Biochemist: The target is an archaeal riboflavin kinase: MPVMKLQHILTLTELLIRGGRHNYIDITTKDLSKTINRSQQTVSKHLLDLENDGYVQRVRNGHGFRVKVTEKGYKQMSEIFIVLKSVLGSTPNYLELNGIAISGMSEGMYYMSQVGYKKQFIRKLGFKPYPGTLNIKLSEQVYIDTKRELDRYHSIIIDGFDDGKRTYGWVKCFPASINNKIDGALIILERTHHDDSVIEIIAPVKIKDSINISDGDKVKVTVKIPMKKTN

The starting binder is a nanobody, numbered sequentially along its chain: QVQLQESGGGLVQPGGSLRLSCAASGSTFSRLGAGWYRQAPGKQRELVAAITPGSDTDYADSVKGRFTISRDNAKNTVYLQMNSLKPEDTAVYYCTAKDVYNYKTYWGQGTQVTVSS

Predicted structure:
């Protein structure tokens, strides 16, 4: 459940509009109060409360303040957004991720060789993955931000395990369609050297061969996100 | 939408065999994962066997080597061949179909299997 006070949502929203997610932004209580139509005293209290609760960071700069929304603050706003989107929406939630096919590591072979992963793929994901992944370099910042949004949603989790010799990390799976032609899953690995601009896709078939994708080709990935919990 | 109907349950002596069938209707079964679960009185429902659209299988340890899951996609049917039955196999057996892409699991109404002298 969100723990942020409702009265602070407008203040946080304006800070995010001004780019406070990734950078400290210059603000004054006078300017912010005009924008959100509150008294300067109210805005000053909002900023203090948000700082005390860990949702923003402030740094004094002689004449005023620089303010940044923390990861905690962004996550709370994102949680509120997801709930609102789900109750106000009437269509299935889909996230689109577009990019360019690239050569990648053969991590799918690793998973297919391990009994502890294979059993879970069959039981939980409903297919045995082809031993290999389709790797995609996301082409624009909007898609990288969308990939980061996945952290806020429930996923099909392939649990890590210990086989007596080593431990194996978890795998998060999100059902996905590739070029609207092949169903598979976008995966996120606990033990990967990925950056946020690369996504990995598994399927029961070798995707590149099945739909004739070469490195450098444009690829559309449509990820289906579960709606609010149903019975 | 998928509707599932089990058949083939009944009373059997220890060491005997039964073949359960699950007929699917109302959708294309061939794209869905399928499985059998069972629930004995007073116990939690447990997985017995799972089969993918491509016919890859997995079994609970307690039935491995005795039970075989299979499917006939042309008939929209999944089967569970149960051999060397034991009293502890007594349960209601439920057929399932999983539409993982749409986050939906379909269940049949169950068929009773009783292994008793």
């Amino acid at each position: 459940m969100p723990v942020m006070k409702l009265q602070h949502i407008l203040t946080l929203t304006e800070l995010l509009i001004r780019g406070g997610r990734h950078n400290y932004i210059d603000i004054t209580t006078k300017d912010l109060s005009k924008t959100i139509n509150r008294s300067q005293q109210t805005v000053s209290k909002h900023l203090l409360d948000l700082e005390n609760d860990g949702y923003v960071q402030r740094v004094r700069n002689g004449h005023g303040f620089r303010v940044k929304v923390t990861e905690k603050g962004y996550k709370q706003m994102s949680e509120i957004f997801i709930v609102l989107k789900s109750v106000l929406g009437s269509t299935p939630n889909y996230l689109e991720l577009n990019g360019i096919a690239i050569s990648g590591m053969s991590e799918g072979m690793y998973y297919m060789s391990q009994v502890g992963y294979k059993k879970q793929f069959i039981r939980k994901l409903g297919f045995k993955p082809y031993p290999g992944t389709l790797n995609i370099k996301l082409s624009e910042q909007v898609y990288i931000d969308t990939k980061r949004e996945l952290d806020r949603y429930h996923s099909i989790i392939i649990d890590g395990f210990d086989d007596g010799k080593r431990t194996y990390g978890w795998v998060k799976c999100f059902p996905a369609s590739i070029n609207n032609k092949i169903d598979g899953a976008l995966i996120i690995l606990e033990r990967t050297h990925h950056d946020d601009s690369v996504i990995e896709i598994i399927a029961p078939v070798k995707i590149k061969d099945s739909i004739n994708i070469s490195d450098g080709d444009k690829v559309k990935v449509t990820v289906k996100i579960p709606m609010k919990k149903t019975n | 939408q998928v509707q599932l109907q089990e058949s083939g349950g009944g009373l059997v002596q220890p060491g005997g065999s039964l073949r359960l069938s699950c007929a699917a209707s109302g959708s294309t079964f061939s794209r869905l994962g399928a499985g059998w679960y069972r629930q004995a009185p007073g116990k939690q429902r447990e997985l017995v066997a799972a089969i993918t659209p491509g016919s890859d299988t997995d079994y609970a340890d307690s039935v491995k080597g005795r039970f075989t899951i299979s499917r006939d996609n042309a008939k929209n049917t999944v089967y569970l061949q149960m051999n060397s039955l034991k009293p502890e196999d007594t349960a209601v057996y439920y057929c399932t179909a999983k539409d993982v892409y749409n986050y939906k699991t379909y269940w049949g109404q169950g068929t009773q299997v009783t292994v008793s002298s």

Structural biologist: The structures and binding effects here are model predictions, so experiments might show something different.

Biochemist: The first candidate changes the binder's lysine 98 to phenylalanine, in CDR3. What happens?

Structural biologist: Lys98 hydrogen-bonds to the backbone of the target's Arg123. With phenylalanine, predicted affinity falls sharply. No reliable binding arrangement emerges, so I can only suggest that the rigid ring fits poorly.

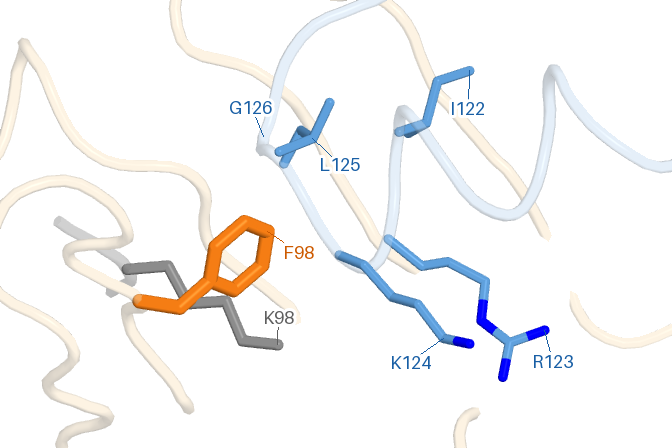
Lysine 98 to phenylalanine near target residues Ile122 to Gly126, with the old side chain gray, the new one orange and the target blue. These views use one predicted model apiece and draw its polar contacts as dashes; only those that persist from model to model count as bonds in the text.

Biochemist: What about asparagine 102 to glutamate, in the same loop?

Structural biologist: Asn102 hydrogen-bonds to the target's Lys224. Predicted affinity is about unchanged, so the starting design remains the baseline. Glutamate forms a salt bridge with that lysine, perhaps gaining only enough to offset the cost of shedding water.

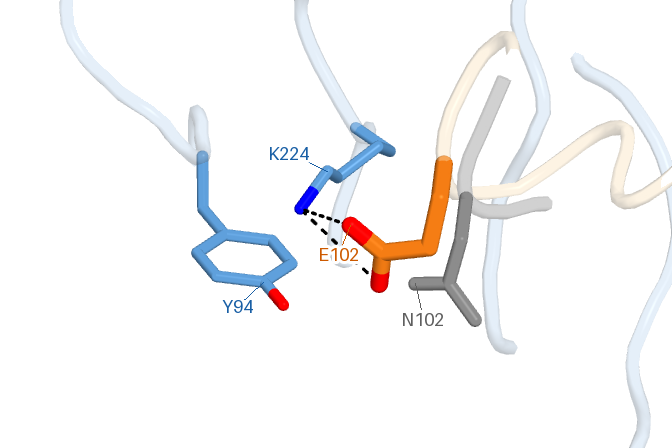
Asparagine 102 to glutamate, with target Tyr94 and Lys224.

Biochemist: And its neighbor, tyrosine 103 to leucine?

Structural biologist: Tyr103 lies against the target's Pro175, Lys224, Ile225 and Pro226, and hydrogen-bonds to the Lys224 backbone. The mutation is expected to hurt badly. The binder's placement becomes uncertain, plausibly because leucine supplies neither the broad ring nor the hydroxyl.

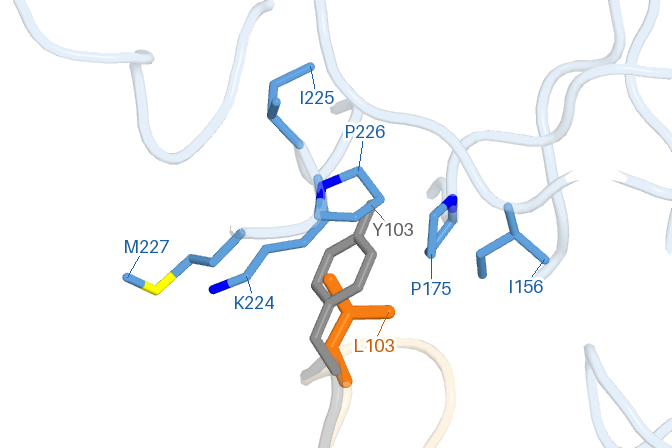
Tyrosine 103 to leucine, with target Pro175, Lys224, Ile225 and Pro226.

Biochemist: In CDR2, how does threonine 52 to valine fare?

Structural biologist: Thr52 nestles against the target's Ile122, Gly126 and Phe127. Valine is predicted to impair binding. It touches the same residues and has nearly the same shape, which suggests that the hydroxyl matters, although the contacts don't show how.

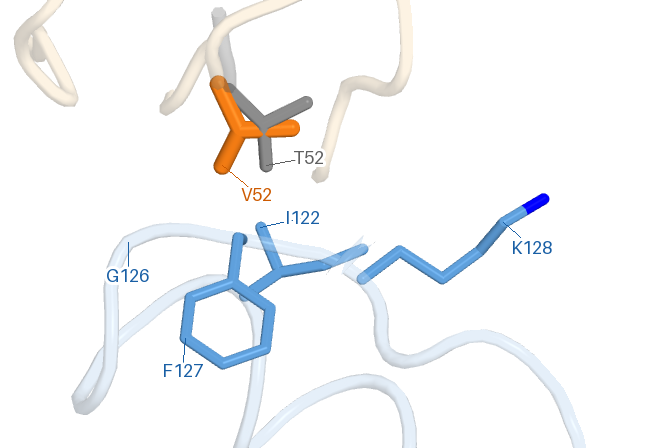
Threonine 52 to valine, with target Ile122, Gly126 and Phe127.

Biochemist: And threonine 52 to leucine?

Structural biologist: Starting from those same threonine contacts, predicted affinity falls steeply. There is no dependable structure to inspect, but a longer side chain may crowd the target's backbone around Gly126.

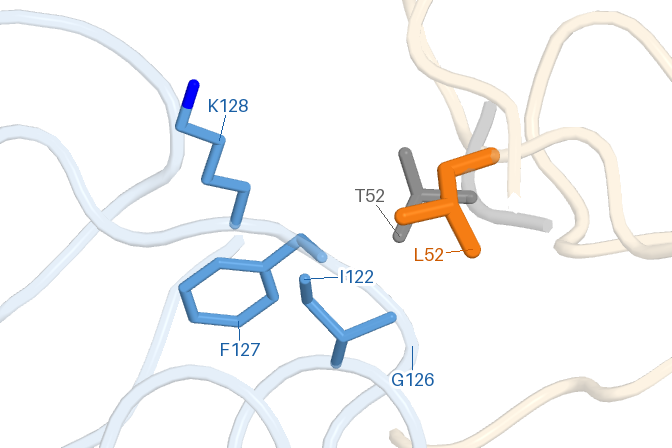
Threonine 52 to leucine, with target Ile122, Gly126 and Phe127.

Biochemist: What does aspartate 58 to glutamine do?

Structural biologist: Asp58, in CDR2, rests against the target's Lys119 and forms salt bridges with it and Arg123. Glutamine is predicted to diminish binding greatly. The complex cannot be modelled with confidence, probably because a neutral amide cannot replace that charge pairing.

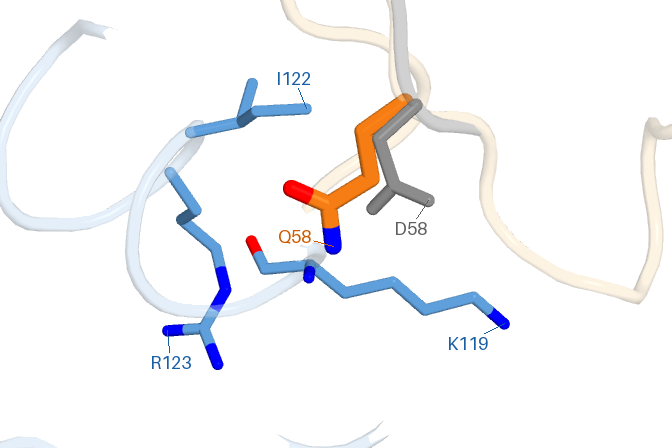
Aspartate 58 to glutamine, with target Lys119, Ile122 and Arg123.

Biochemist: How about alanine 50 to leucine, also in CDR2?

Structural biologist: Ala50 only grazes the target's Ile122. Predicted affinity holds roughly steady, and the mutation is not kept. Leucine reaches the target's Arg123, while the binder's Arg31 gains a salt bridge with the target's Asp183. Why these additions bring no benefit is unclear.

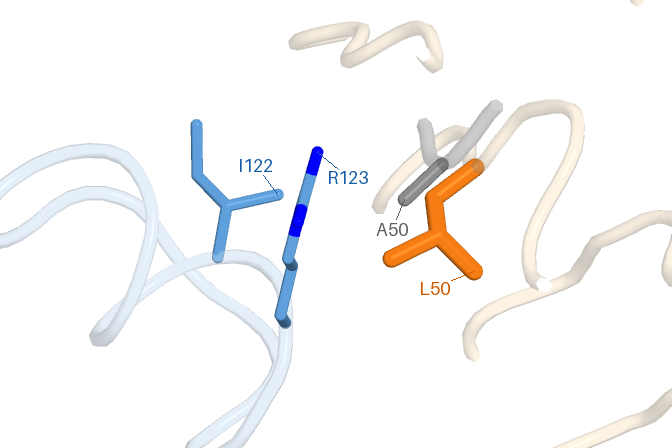
Alanine 50 to leucine, with target Ile122 and Arg123.

Biochemist: What comes of aspartate 56 to asparagine?

Structural biologist: This CDR2 aspartate leans on the target's Lys128 and forms a salt bridge with it. Asparagine is predicted to impair binding severely. No trustworthy arrangement results. Since the two side chains are similar in size, the lost charge is the likely cause.

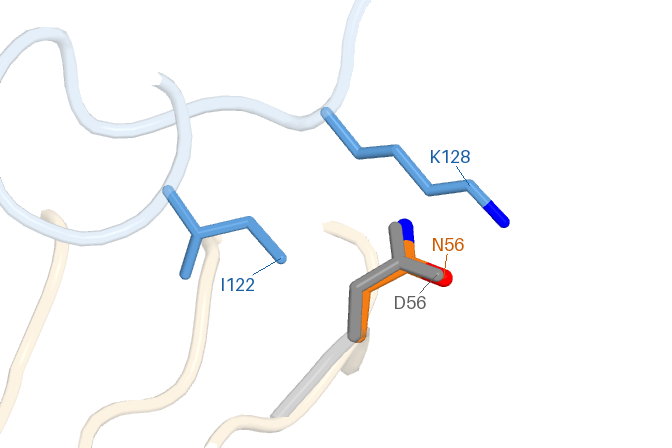
Aspartate 56 to asparagine, with target Ile122 and Lys128.

Biochemist: Back in CDR3, what about tyrosine 101 to tryptophan?

Structural biologist: Tyr101 covers the target's Pro175, Ala176, Ser177 and Lys224, all in strands. Predicted affinity rises, and this candidate becomes the baseline. Tryptophan keeps those partners, and the binder's Tyr103 now also meets the target's Ile156. The larger ring may cover the surface more fully and help settle the loop.

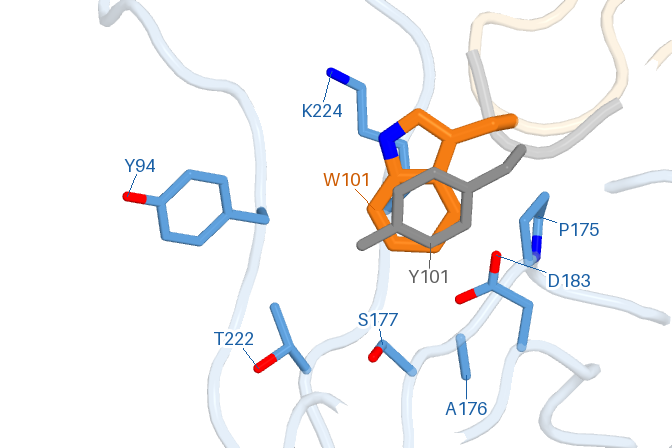
Tyrosine 101 to tryptophan, with target Tyr94, Pro175, Ala176, Ser177 and Lys224.

Biochemist: On that baseline, how does tyrosine 59 to leucine do?

Structural biologist: In the starting design, the backbone of this CDR2 residue hydrogen-bonds to the target's Arg123, but in the baseline it has no persistent contact. The mutation is expected neither to help nor to hurt, and is set aside. Leucine also stays clear of the target, which probably explains the indifference, although the binder's Asp56 loses contact with the target's Ile122.

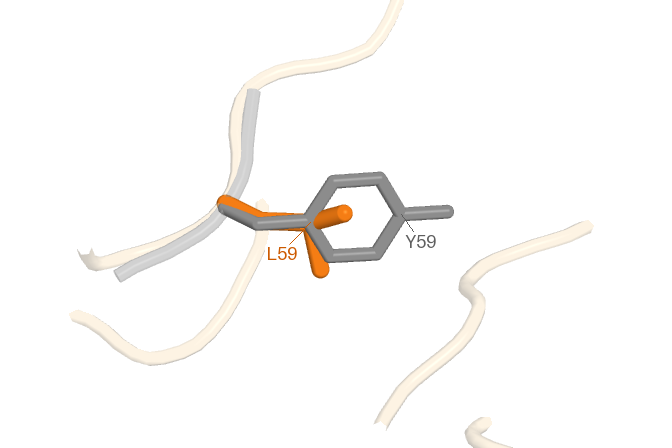
Tyrosine 59 to leucine, with no target residue close enough to draw.

Biochemist: What happens with threonine 52 to serine?

Structural biologist: Thr52 still sits against the target's Ile122, Gly126 and Phe127. Serine is expected to hurt a great deal. It merely brushes Gly126 and Phe127 and loses Ile122, so threonine's methyl group seems necessary for close packing. Taken with valine and leucine, this suggests a site that suits both threonine's shape and its polarity.

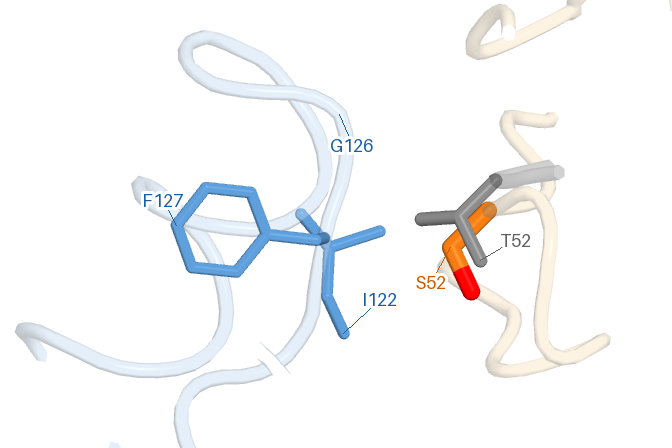
Threonine 52 to serine, with target Ile122, Gly126 and Phe127.

Biochemist: And alanine 50 to tyrosine?

Structural biologist: In this baseline, Ala50 makes glancing contact with the target's Arg123. Predicted affinity hardly moves, so alanine stays. Tyrosine presses against the target's Ile122 and Arg123, but binder Thr52 loses its packing with target Phe127, and binder Asp56 its salt bridge with target Lys128. The gains and losses may cancel.

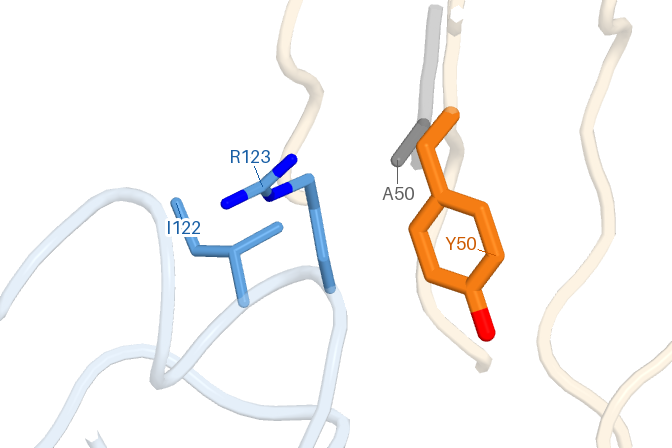
Alanine 50 to tyrosine, with target Ile122 and Arg123.

Biochemist: How does tyrosine 103 to asparagine turn out?

Structural biologist: Tyr103 now contacts the target's Ile156, Pro175, Lys224, Ile225 and Pro226, and retains its hydrogen bond to the Lys224 backbone. Predicted affinity falls a long way. Asparagine holds on to Pro226 alone, and a new hydrogen bond from binder Lys98 to the backbone of target Lys124 apparently cannot compensate. As with leucine, losing the ring's broad contact is the likely problem.

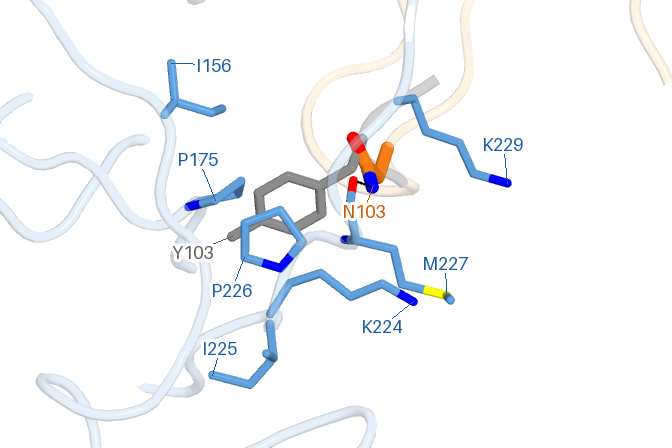
Tyrosine 103 to asparagine, with target Ile156, Pro175 and Lys224 to Met227.

Biochemist: What about lysine 98 to leucine?

Structural biologist: In the current baseline, Lys98 only skims the target's Arg123 and Lys124. Leucine is predicted to boost binding, and joins Trp101 in the new baseline. It packs against Lys124, while the backbone of binder Trp101 gains a hydrogen bond to target Lys224. Leucine probably suits the hydrocarbon stretch of Lys124 and removes a positive charge from a positive neighborhood. Phenylalanine also removes that charge, so shape seems to matter too, though that candidate has a different baseline.

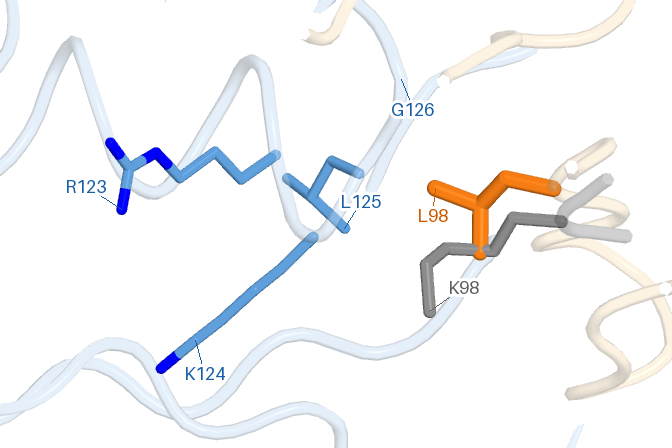
Lysine 98 to leucine, with target Arg123, Lys124, Leu125 and Gly126.

Biochemist: And tyrosine 59 to glutamate?

Structural biologist: Here Tyr59 has just a faint contact with the target's Lys119. Predicted binding stays much the same, and the baseline stands. Glutamate scarcely reaches the target's Arg123, so its charge is presumably too peripheral to matter.

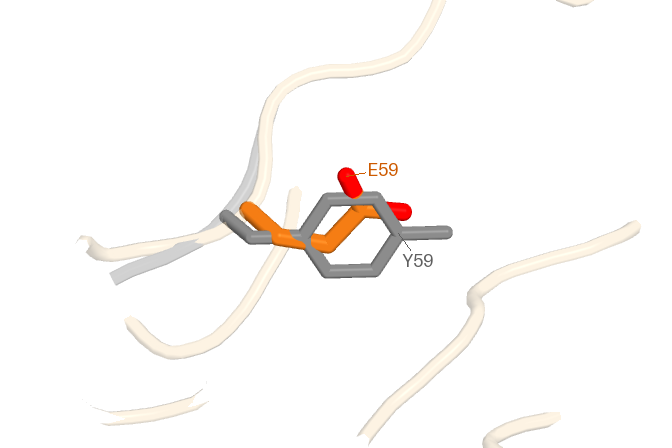
Tyrosine 59 to glutamate, with no target residue near enough to show.

Biochemist: Which design comes out best overall?

Structural biologist: The one carrying tyrosine 101 to tryptophan and lysine 98 to leucine. Its interface is modelled with confidence, and its predicted affinity is far above that of the start: QVQLQESGGGLVQPGGSLRLSCAASGSTFSRLGAGWYRQAPGKQRELVAAITPGSDTDYADSVKGRFTISRDNAKNTVYLQMNSLKPEDTAVYYCTALDVWNYKTYWGQGTQVTVSS

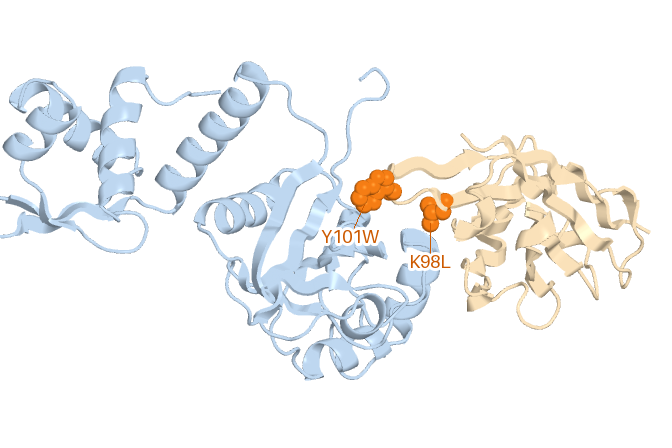
The whole final complex, with the target pale blue, the binder pale orange and the changed side chains, Leu98 and Trp101, as orange spheres.

Biochemist: So what does this target want from a binder?

Structural biologist: The predictions favor a binder that engages two surfaces. One is the target's positively charged helix and loop, from Lys119 to Lys128. There they favor negative charge at binder positions 56 and 58. Asp58 pairs with target Lys119 and Arg123, and Asp56 lies against target Lys128, although that salt bridge is absent from the final model. Small, branched, polar threonine suits position 52, and leucine suits position 98. The binder's framework Leu47 and CDR3 Val100 add packing, but no candidate tests them.

The other surface surrounds the target's Pro175 and Lys224, where the predictions favor large aromatic side chains: tryptophan at binder position 101, which also reaches target Tyr94 in the final design, and tyrosine at 103. Between them, asparagine and glutamate serve about equally.

The predictions argue against neutralizing either aspartate, replacing Thr52 even with close relatives, shrinking Tyr103 or putting phenylalanine at 98. Binder positions 50 and 59 tolerate the mutations tried without benefiting, and position 50 shows that extra contact alone need not improve predicted binding.